# Shaping a minibinder for a Hyphomicrobium DUF3617 protein

The target is a DUF3617 family protein from an unclassified Hyphomicrobium: MCFSRLRISVFFSCLMAASSAAVATQLPVRKAGHWQLTTVAATVGMKTFDACITRNDPIVTGIDKKNCTTSDVRALGDERYVDVVCTTGAGKETTSTVLTGNFSTWYRAMSKITFDPPQDGVAHMGVTIDGKYLGPDCPSNMSTGNVR

The starting binder is a helical minibinder of 94 residues: QEEEEEIEETLEEFIELFKKYQKKIENEDDEEDIEEIKEEAKRALKKLLKKMIKYKNPKNKKEALRGVRYILSYIGATQAFEPIFEEFEEDVEQ

Here is the predicted structure of the unmutated complex.
């Protein structure tokens, strides 16, 4: 009596778990060159400056500081949101910025700085920047010049 | 309106001097020349602060100086400007 060997090939259905790569929205980088920046802060008022911007100049302050952490950039429609939290001797400073524009011809940055605890009776303040690109060249005789 | 123009002129003066100071450090100019421009920039900041207090009536000197600090940071100042500006803040708060 001859009987066949039953070998059952177990089909291994291994669902490959797709690793979700987190797609972080990048912080905008301004086009290098000559910009006209109109700044508004309550204690100073409104002033227009010429600035020479390089690709290494961050569009928000505090990004590379050891005492600061930067949030993920959140995109919502045409707006991009970023928070920078810095710990100082006086407490915590949070700069919440809304960025709009194309960053190649124009942009706007609207920042609210929050102090926790309040500092000398000040809990928050605001700064608004409107940028206009003037060209790729930064003349050395520019009155406001570049602050590297 | 004339008051705002005075603040704007003094702010521009300070920023130009502050930029010259940083450029002289970058170029490794003579320490005497670097110190001279530094003191000019400090005098300009003190003058600006007096006008801001007079015309804008901030709650205190720190609020006024934070406004200037944040403008500097947004016009493309390098990371190196903040330690330098902190020295100026300490000098003018006293």
């Amino acid at each position: 009596m001859c009987f066949s060997r039953l070998r059952i090939s177990v089909f291994f259905s291994c669902l490959m778990a797709a690793s979700s790569a987190a797609v972080a929205t990048q912080l905008p980088v301004r086009k290098a060159g000559h910009w006209q920046l109109t700044t508004v802060a309550a204690t100073v008022g409104m002033k227009t400056f010429d600035a020479c911007i390089t690709r290494n100049d961050p569009i928000v302050t505090g990004i590379d500081k050891k005492n600061c952490t930067t949030s993920d950039v959140r995109a919502l429609g045409d707006e991009r949101y970023v928070d920078v939290v810095c710990t100082t001797g006086a407490g915590k400073e949070t700069t919440s910025t809304v960025l709009t524009g194309n960053f190649s011809t124009w942009y706007r940055a609207m920042s609210k700085i929050t102090f926790d605890p309040p500092q000398d009776g000040v809990a928050h303040m605001g700064v608004t920047i409107d940028g206009k690109y003037l060209g790729p060249d930064c003349p050395s005789n520019m009155s406001t010049g570049n602050v590297r | 309106q004339e008051e705002e123009e005075e603040i704007e002129e003094t702010l521009e003066e300070f920023i130009e001097l502050f930029k010259k100071y940083q450029k002289k450090i970058e170029n490794e100019d003579d320490e005497e020349d670097i110190e001279e421009i530094k003191e000019e920039a400090k005098r300009a900041l003190k003058k600006l602060l007096k006008k801001m207090i007079k015309y804008k009536n901030p709650k205190n000197k720190k609020e006024a100086l934070r406004g200037v600090r944040y403008i500097l940071s947004y016009i493309g100042a390098t990371q190196a400007f903040e330690p330098i500006f902190e020295e100026f803040e300490e000098d003018v708060e006293q």

The target site spans several strands, where hydrophobic Val44, Phe49, Phe115, Met125, Val127 and Ile129 mix with charged Lys47, Asp50 and Glu93. Its loops contribute Arg30, Thr43, Gln119, Asp120 and Val122.

Every structure and binding effect here is computed, with nothing measured. Each mutant is built from and compared with the reference, the best design so far. Replacements are always in the binder.

## 1. Position 7

Problem: Would you expect valine in place of Ile7 to help the binder engage the target?

Solution: No, it is predicted to hinder engagement. Valine shortens this helix 1 side chain by one carbon. Neither the starting design nor the mutant can be placed reliably on the target, so contacts offer no explanation.

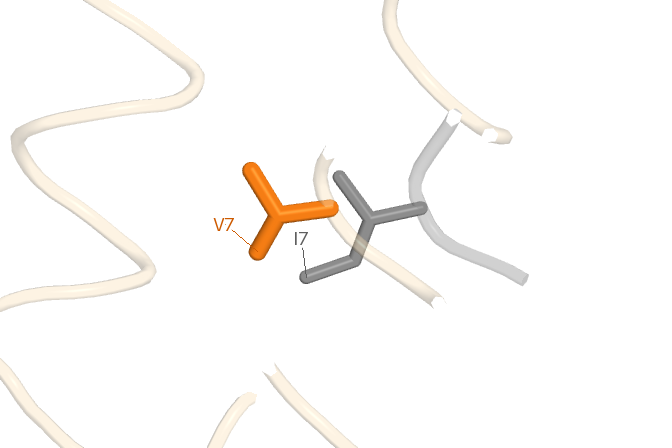
Valine (orange) in place of Ile7 (gray), with the old binder overlaid on the new pose and no target residue (blue elsewhere) near enough to draw. Here and below, any dashes link polar atoms that lie close in one sampled model; the description keeps to bonds found in a majority of the models.

## 2. Positions 70, 75 and 82

Problem: Does putting phenylalanine in place of both Tyr70 and Ile75, and alanine in place of Glu82, improve, impair or maintain binding?

Solution: It impairs predicted binding. Helix 3 loses a hydroxyl and gains a ring, while helix 4 loses a charge. The pose stays uncertain, and no single replacement can be blamed.

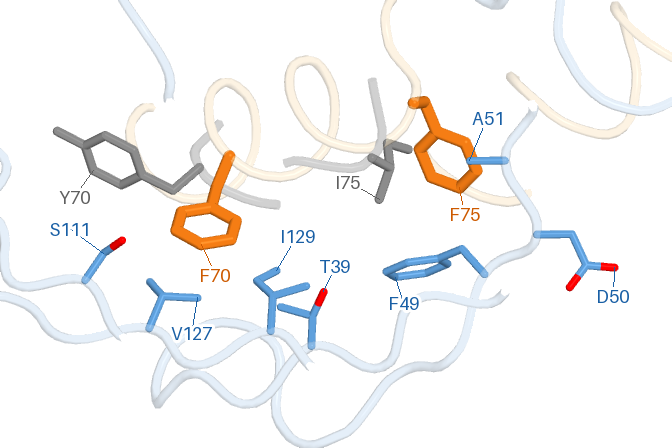
Phenylalanine in place of Tyr70 and Ile75, with target Phe49, Ser111, Val127 and Ile129.

## 3. Position 19

Problem: Should the mutant with glutamate in place of Lys19 bind worse than the reference?

Solution: Yes, it is expected to bind worse. The replacement reverses a charge on helix 1, but without a settled pose the loss cannot be traced to a target partner.

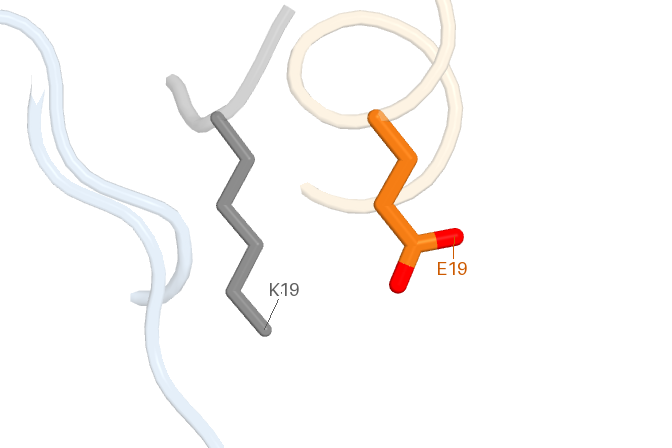
Glutamate in place of Lys19, with the old binder overlaid on the new pose and no target residue near enough to draw.

## 4. Position 67

Problem: Tighter or looser binding with serine in place of Gly67?

Solution: Looser, by prediction. Serine adds a small polar side chain to helix 3 where glycine has none, and the binder's placement remains unresolved.

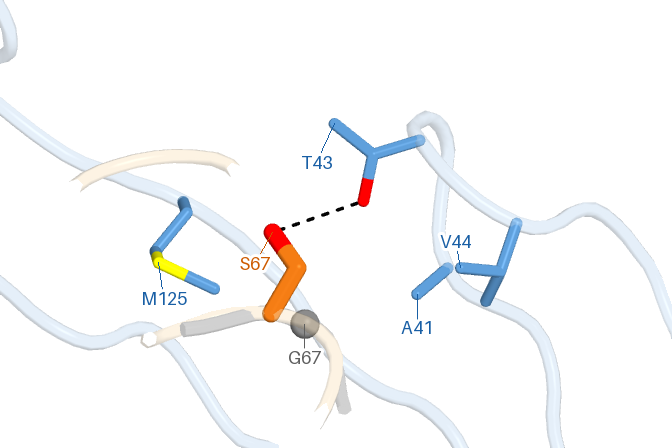
Serine in place of Gly67, with target Ala41, Thr43, Val44 and Met125.

## 5. Positions 15, 52 and 75

Problem: Would you expect leucine in place of Ile15, tyrosine in place of Met52 and histidine in place of Ile75 to help engagement?

Solution: No, they are predicted to hinder it. Hydrophobic residues change on helices 1, 2 and 3 at once, with no trustworthy contacts to show which matters.

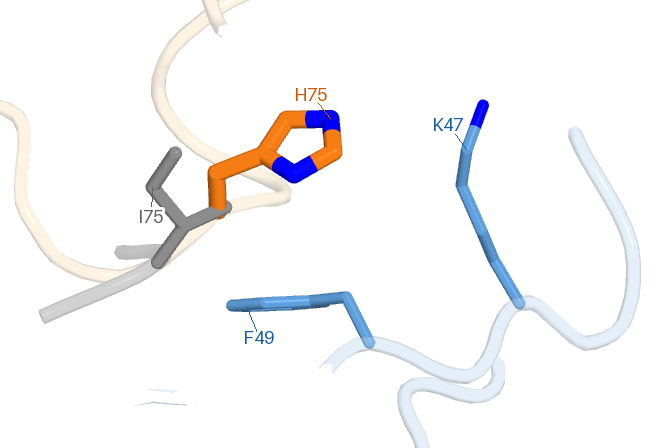
Histidine in place of Ile75, with target Lys47 and Phe49 and the old binder overlaid on the new pose.

## 6. Positions 26, 59 and 82

Problem: Do aspartate in place of Glu26, alanine in place of Lys59 and tyrosine in place of Glu82 improve, impair or maintain binding?

Solution: They impair modelled binding. An acid on helix 1 shortens, and helices 3 and 4 each lose a charge. The pose is too uncertain to suggest a cause.

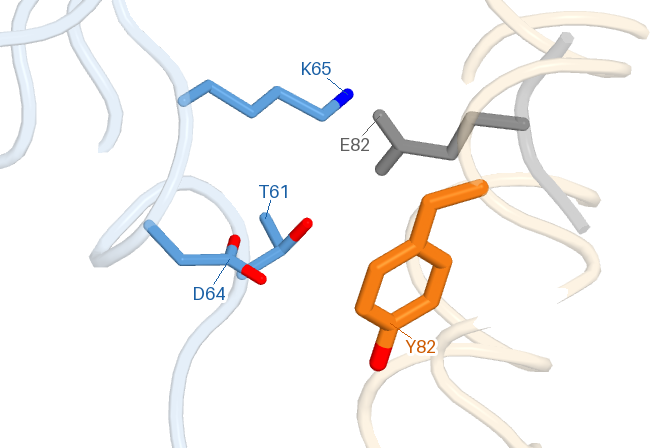
Tyrosine in place of Glu82, with target Thr61, Asp64 and Lys65.

## 7. Positions 8, 64 and 71

Problem: Should a mutant with valine in place of Glu8, threonine in place of Ala64 and leucine in place of Ile71 bind worse than the reference?

Solution: Yes, predicted binding is worse. Valine and threonine branch close to the backbone and generally suit helices less well, which might contribute. No dependable pose emerges.

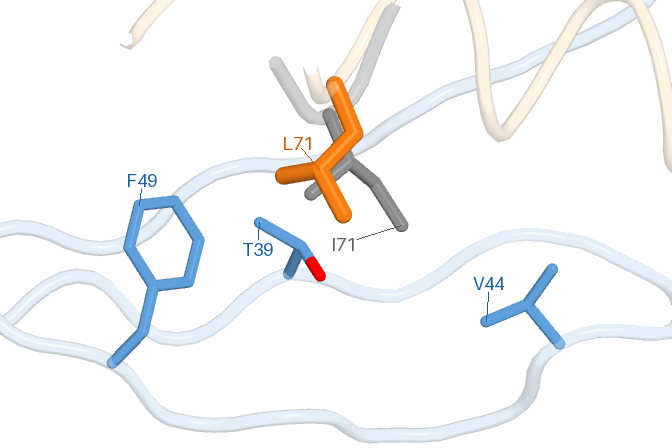
Leucine in place of Ile71, with target Thr39, Val44 and Phe49.

## 8. Position 12

Problem: Tighter or looser binding with valine in place of Glu12?

Solution: Looser, as computed. Helix 1 trades a negative charge for a hydrophobic group, but neither design docks convincingly enough to reveal why that hurts. The starting design remains the reference.

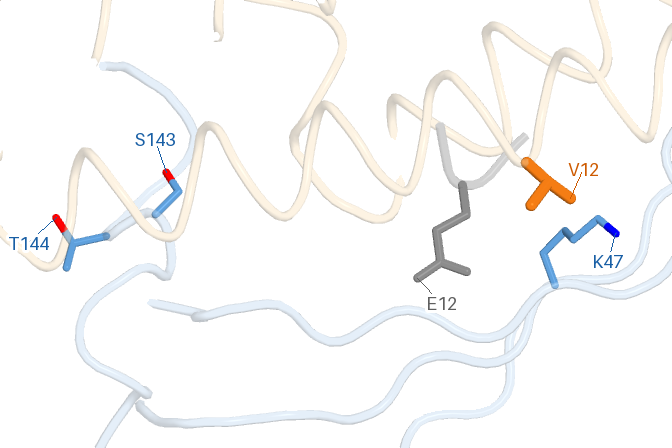
Valine in place of Glu12, with target Lys47, Ser143 and Thr144.

## 9. Positions 8, 63 and 74

Problem: Would you expect serine in place of Glu8, methionine in place of Glu63 and serine in place of Tyr74 to help engagement?

Solution: Yes, they are predicted to help greatly, and the binder now has a well-defined pose. On helix 1, Ser8 lies against target Lys47 and hydrogen-bonds to it. On helix 3, Met63 nestles against target Thr43, Val122 and Met125, while the backbone of Ser74 hydrogen-bonds to target Arg30.

Methionine plausibly suits that largely hydrophobic patch better than a charged glutamate, and a small residue at 74 may let the helix approach more closely. The replacements arrive together, so none can take the credit alone. All three carry forward into the new reference.

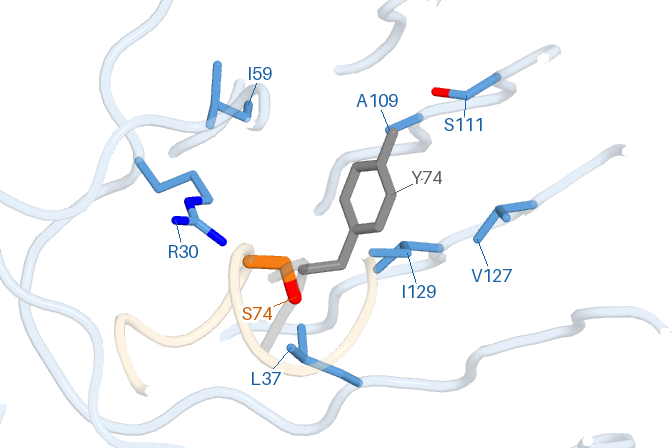
Serine in place of Tyr74, with target Arg30, Leu37, Ile59 and Ile129.

## 10. Positions 4, 63 and 70

Problem: Do lysine in place of Glu4, glutamine in place of Met63 and glycine in place of Tyr70 improve, impair or maintain binding?

Solution: They severely impair predicted binding, and the pose becomes uncertain again. In the reference, Glu4 touches target Thr43 and Met63 covers its hydrophobic patch. Binder Tyr70 rests on target Thr61, Thr95, Ser111, Val127 and Ile129, with a hydrogen bond to Ser111. Removing that ring and making position 63 polar could both be costly, though their effects cannot be separated from the charge reversal at 4.

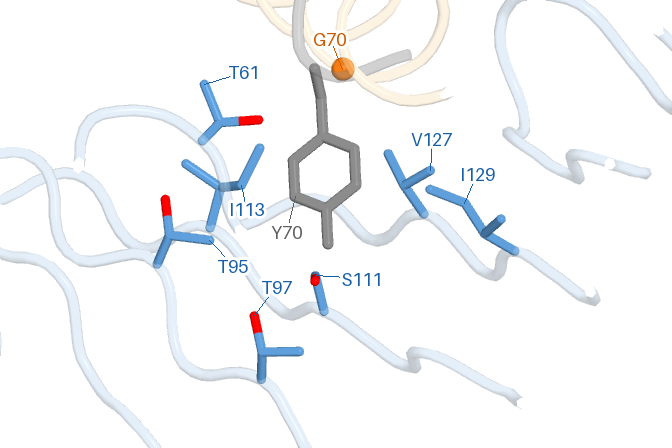
Glycine in place of Tyr70, with target Thr61, Thr95, Ser111, Val127 and Ile129.

## 11. Position 59

Problem: Should the mutant with glutamate in place of Lys59 bind worse than the reference?

Solution: Yes, it is expected to bind far worse. Either side chain on helix 3 touches target Val122, but binder Lys62 loses target Phe115, and binder Arg69 loses its salt bridge to target Glu93. New contacts from binder Ile7 to target Thr43 and Val44, and from binder Leu11 to target Lys47, do not compensate. An acid may be unwelcome near the target loop carrying Asp120.

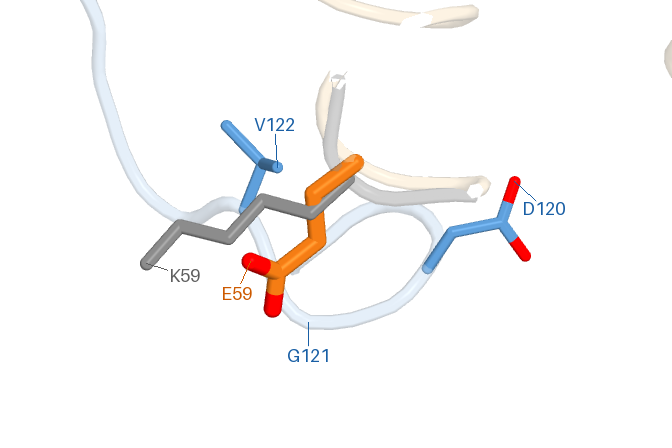
Glutamate in place of Lys59, with target Asp120, Gly121 and Val122.

## 12. Position 62

Problem: Tighter or looser binding with tyrosine in place of Lys62?

Solution: Much looser, by prediction. From helix 3, Lys62 lies along target Phe115 and Val122, hydrogen-bonds to Gln119 and forms a salt bridge with Asp120. Tyrosine keeps only packing against Phe115 and Gln119. Binder Arg66 and Arg69 also lose interactions with target Glu93, although binder Ile7 and Leu11 gain contacts. A neutral ring seems a poor substitute for a flexible chain with a positive tip.

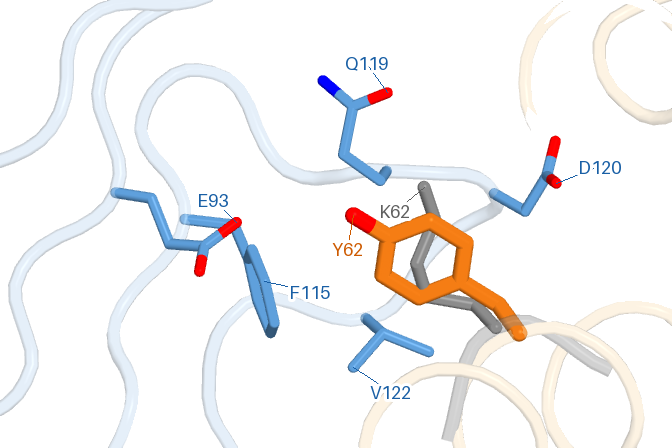
Tyrosine in place of Lys62, with target Glu93, Phe115, Gln119, Asp120 and Val122.

## 13. Positions 12, 74 and 76

Problem: Would you expect proline in place of Glu12, lysine in place of Ser74 and leucine in place of Gly76 to help engagement?

Solution: No, they are predicted to hinder it badly, leaving no reliable pose. Proline removes Glu12's salt bridge with target Lys47 and may distort helix 1. Lysine adds bulk and positive charge where Ser74's backbone meets target Arg30. Gly76 only grazes target Asp57, but its loop may need glycine's flexibility. Any of these could contribute.

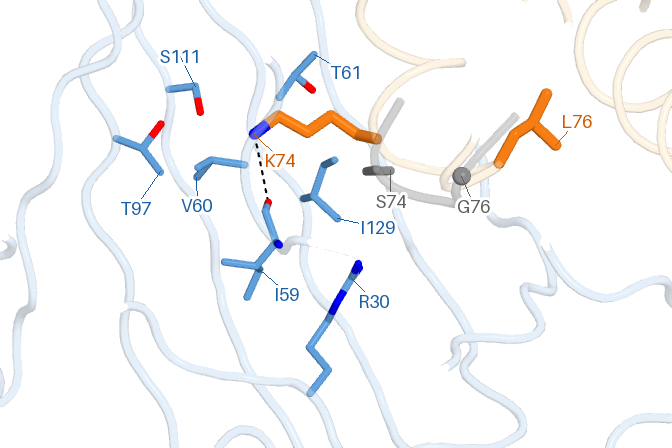
Lysine in place of Ser74 and leucine in place of Gly76, with target Arg30, Ile59, Val60 and Thr61.

## 14. Position 8

Problem: Does aspartate in place of Ser8 improve, impair or maintain binding?

Solution: It sharply impairs computed binding. Aspartate exchanges serine's hydrogen bond to target Lys47 for a salt bridge, but the pose shifts. Binder Leu11, Met63 and Tyr70 gain contacts, while binder Lys59 and Lys62 leave target Val122, and Lys62 also leaves target Phe115. An attractive local charge pair apparently comes at the expense of packing elsewhere.

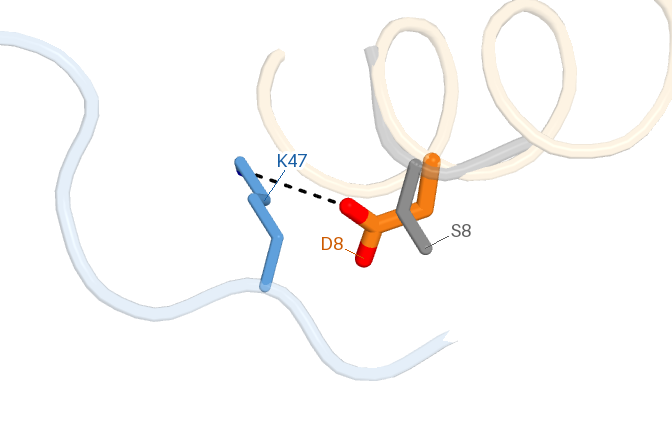
Aspartate in place of Ser8, with target Lys47 and the old binder overlaid on the new pose.

## 15. Position 26

Problem: Should the mutant with aspartate in place of Glu26 bind worse than the reference?

Solution: Yes, predicted binding is far worse. Glu26, on helix 1, sits near the like charge of target Asp137, whereas aspartate just brushes target Ser143 and Thr144. Binder Arg66 loses packing against target Glu93, and binder Ile7 and Leu11 gain contacts. These small changes do not readily explain so large a loss.

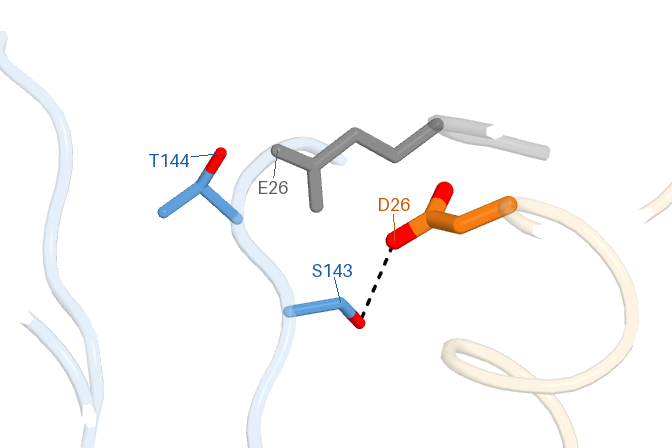
Aspartate in place of Glu26, with target Ser143 and Thr144 and the old binder overlaid on the new pose.

## 16. Position 4

Problem: Tighter or looser binding with glutamine in place of Glu4?

Solution: Neither, really, as modelled. Near the start of helix 1, glutamine keeps the contact with target Thr43 and adds one with Val44. The negative charge appears dispensable, but the replacement is not carried forward.

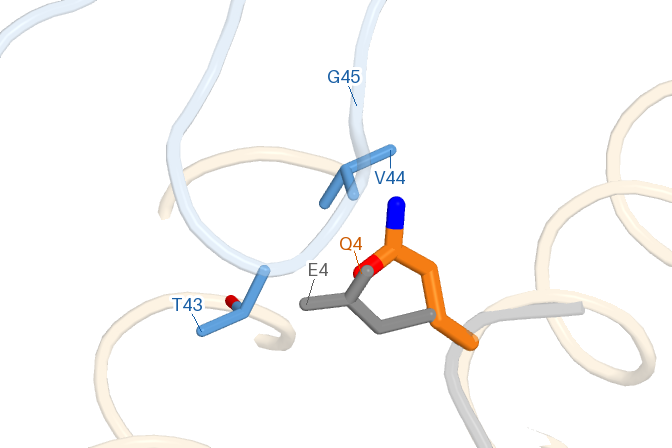
Glutamine in place of Glu4, with target Thr43, Val44 and Gly45.

## 17. Position 68

Problem: Would you expect leucine in place of Val68 to help engagement?

Solution: No, it is predicted to hinder engagement greatly. Val68, on helix 3, sits against target Val44, while leucine finds no lasting target contact and the pose shifts. Binder Ile7 and Leu11 again gain contacts without rescuing the mutant. The longer side chain probably fits this space poorly.

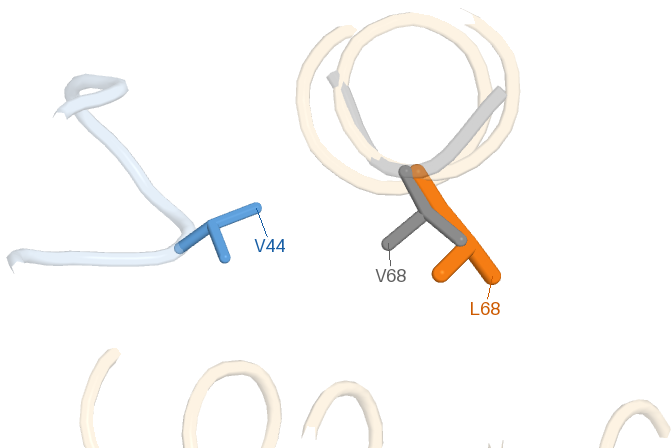
Leucine in place of Val68, with target Val44.

## 18. Position 19

Problem: Does asparagine in place of Lys19 improve, impair or maintain binding?

Solution: It improves predicted binding, and this mutant becomes the reference. Lys19 leans on target Asp50, whereas asparagine hydrogen-bonds to that residue's backbone. A short, neutral amide may suit this strand better than a long, charged chain. Glutamate's earlier loss here fits that reading, although it comes from a design with an unresolved pose.

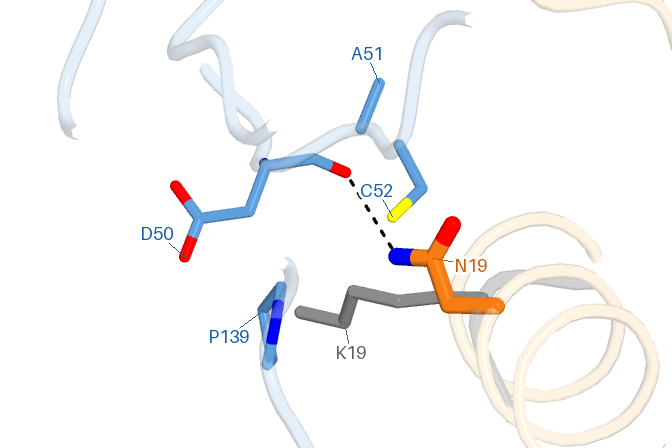
Asparagine in place of Lys19, with target Asp50, Ala51, Cys52 and Pro139.

## What this target wants from a binder

The best design has serine in place of Glu8, asparagine in place of Lys19, methionine in place of Glu63 and serine in place of Tyr74. Its interface is confidently modelled, and it is predicted to bind far better than the starting design.

Its sequence is: QEEEEEISETLEEFIELFNKYQKKIENEDDEEDIEEIKEEAKRALKKLLKKMIKYKNPKNKKMALRGVRYILSSIGATQAFEPIFEEFEEDVEQ

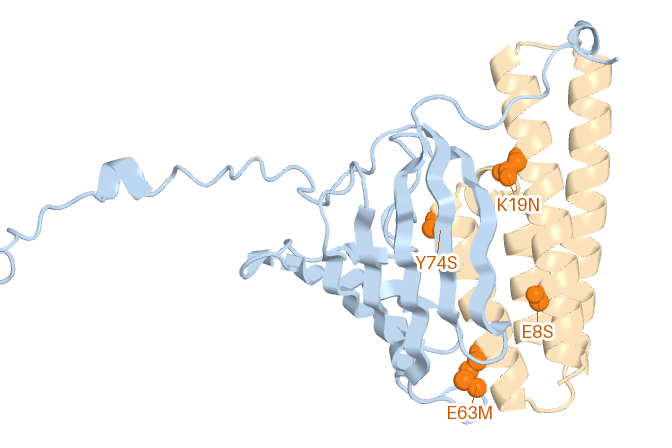
The whole final complex, with the target pale blue, the binder pale orange and side chains that differ from the start as orange spheres.

On binder helix 3, the predictions favor close-fitting hydrophobic groups: methionine at 63 against target Val122 and Met125, valine at 68 against target Val44, and tyrosine at 70 across target Ser111, Val127 and Ile129, alongside a small serine at 74. The evidence for 63, 70 and 74 comes only from combined replacements. Binder Ile15, Ile71 and Ile75 add packing around target Phe49.

Positive side chains appear to suit the target's acidic spots. The predictions favor lysine at 59 and 62 beside the target's Asp120 loop, and binder Arg66 and Arg69, never themselves replaced, pair with target Glu93. On helix 1 they favor polar partners: Ser8 and Glu12 for target Lys47, and Asn19 for the backbone of target Asp50. Position 4 accepts glutamate or glutamine.

The predictions argue against aspartate at 8 or 26, glutamate at 19 or 59, tyrosine at 62 and leucine at 68. They favor preserving helix 3's hold on the target over collecting extra contacts at binder Ile7 and Leu11, which repeatedly accompany much weaker predicted binding.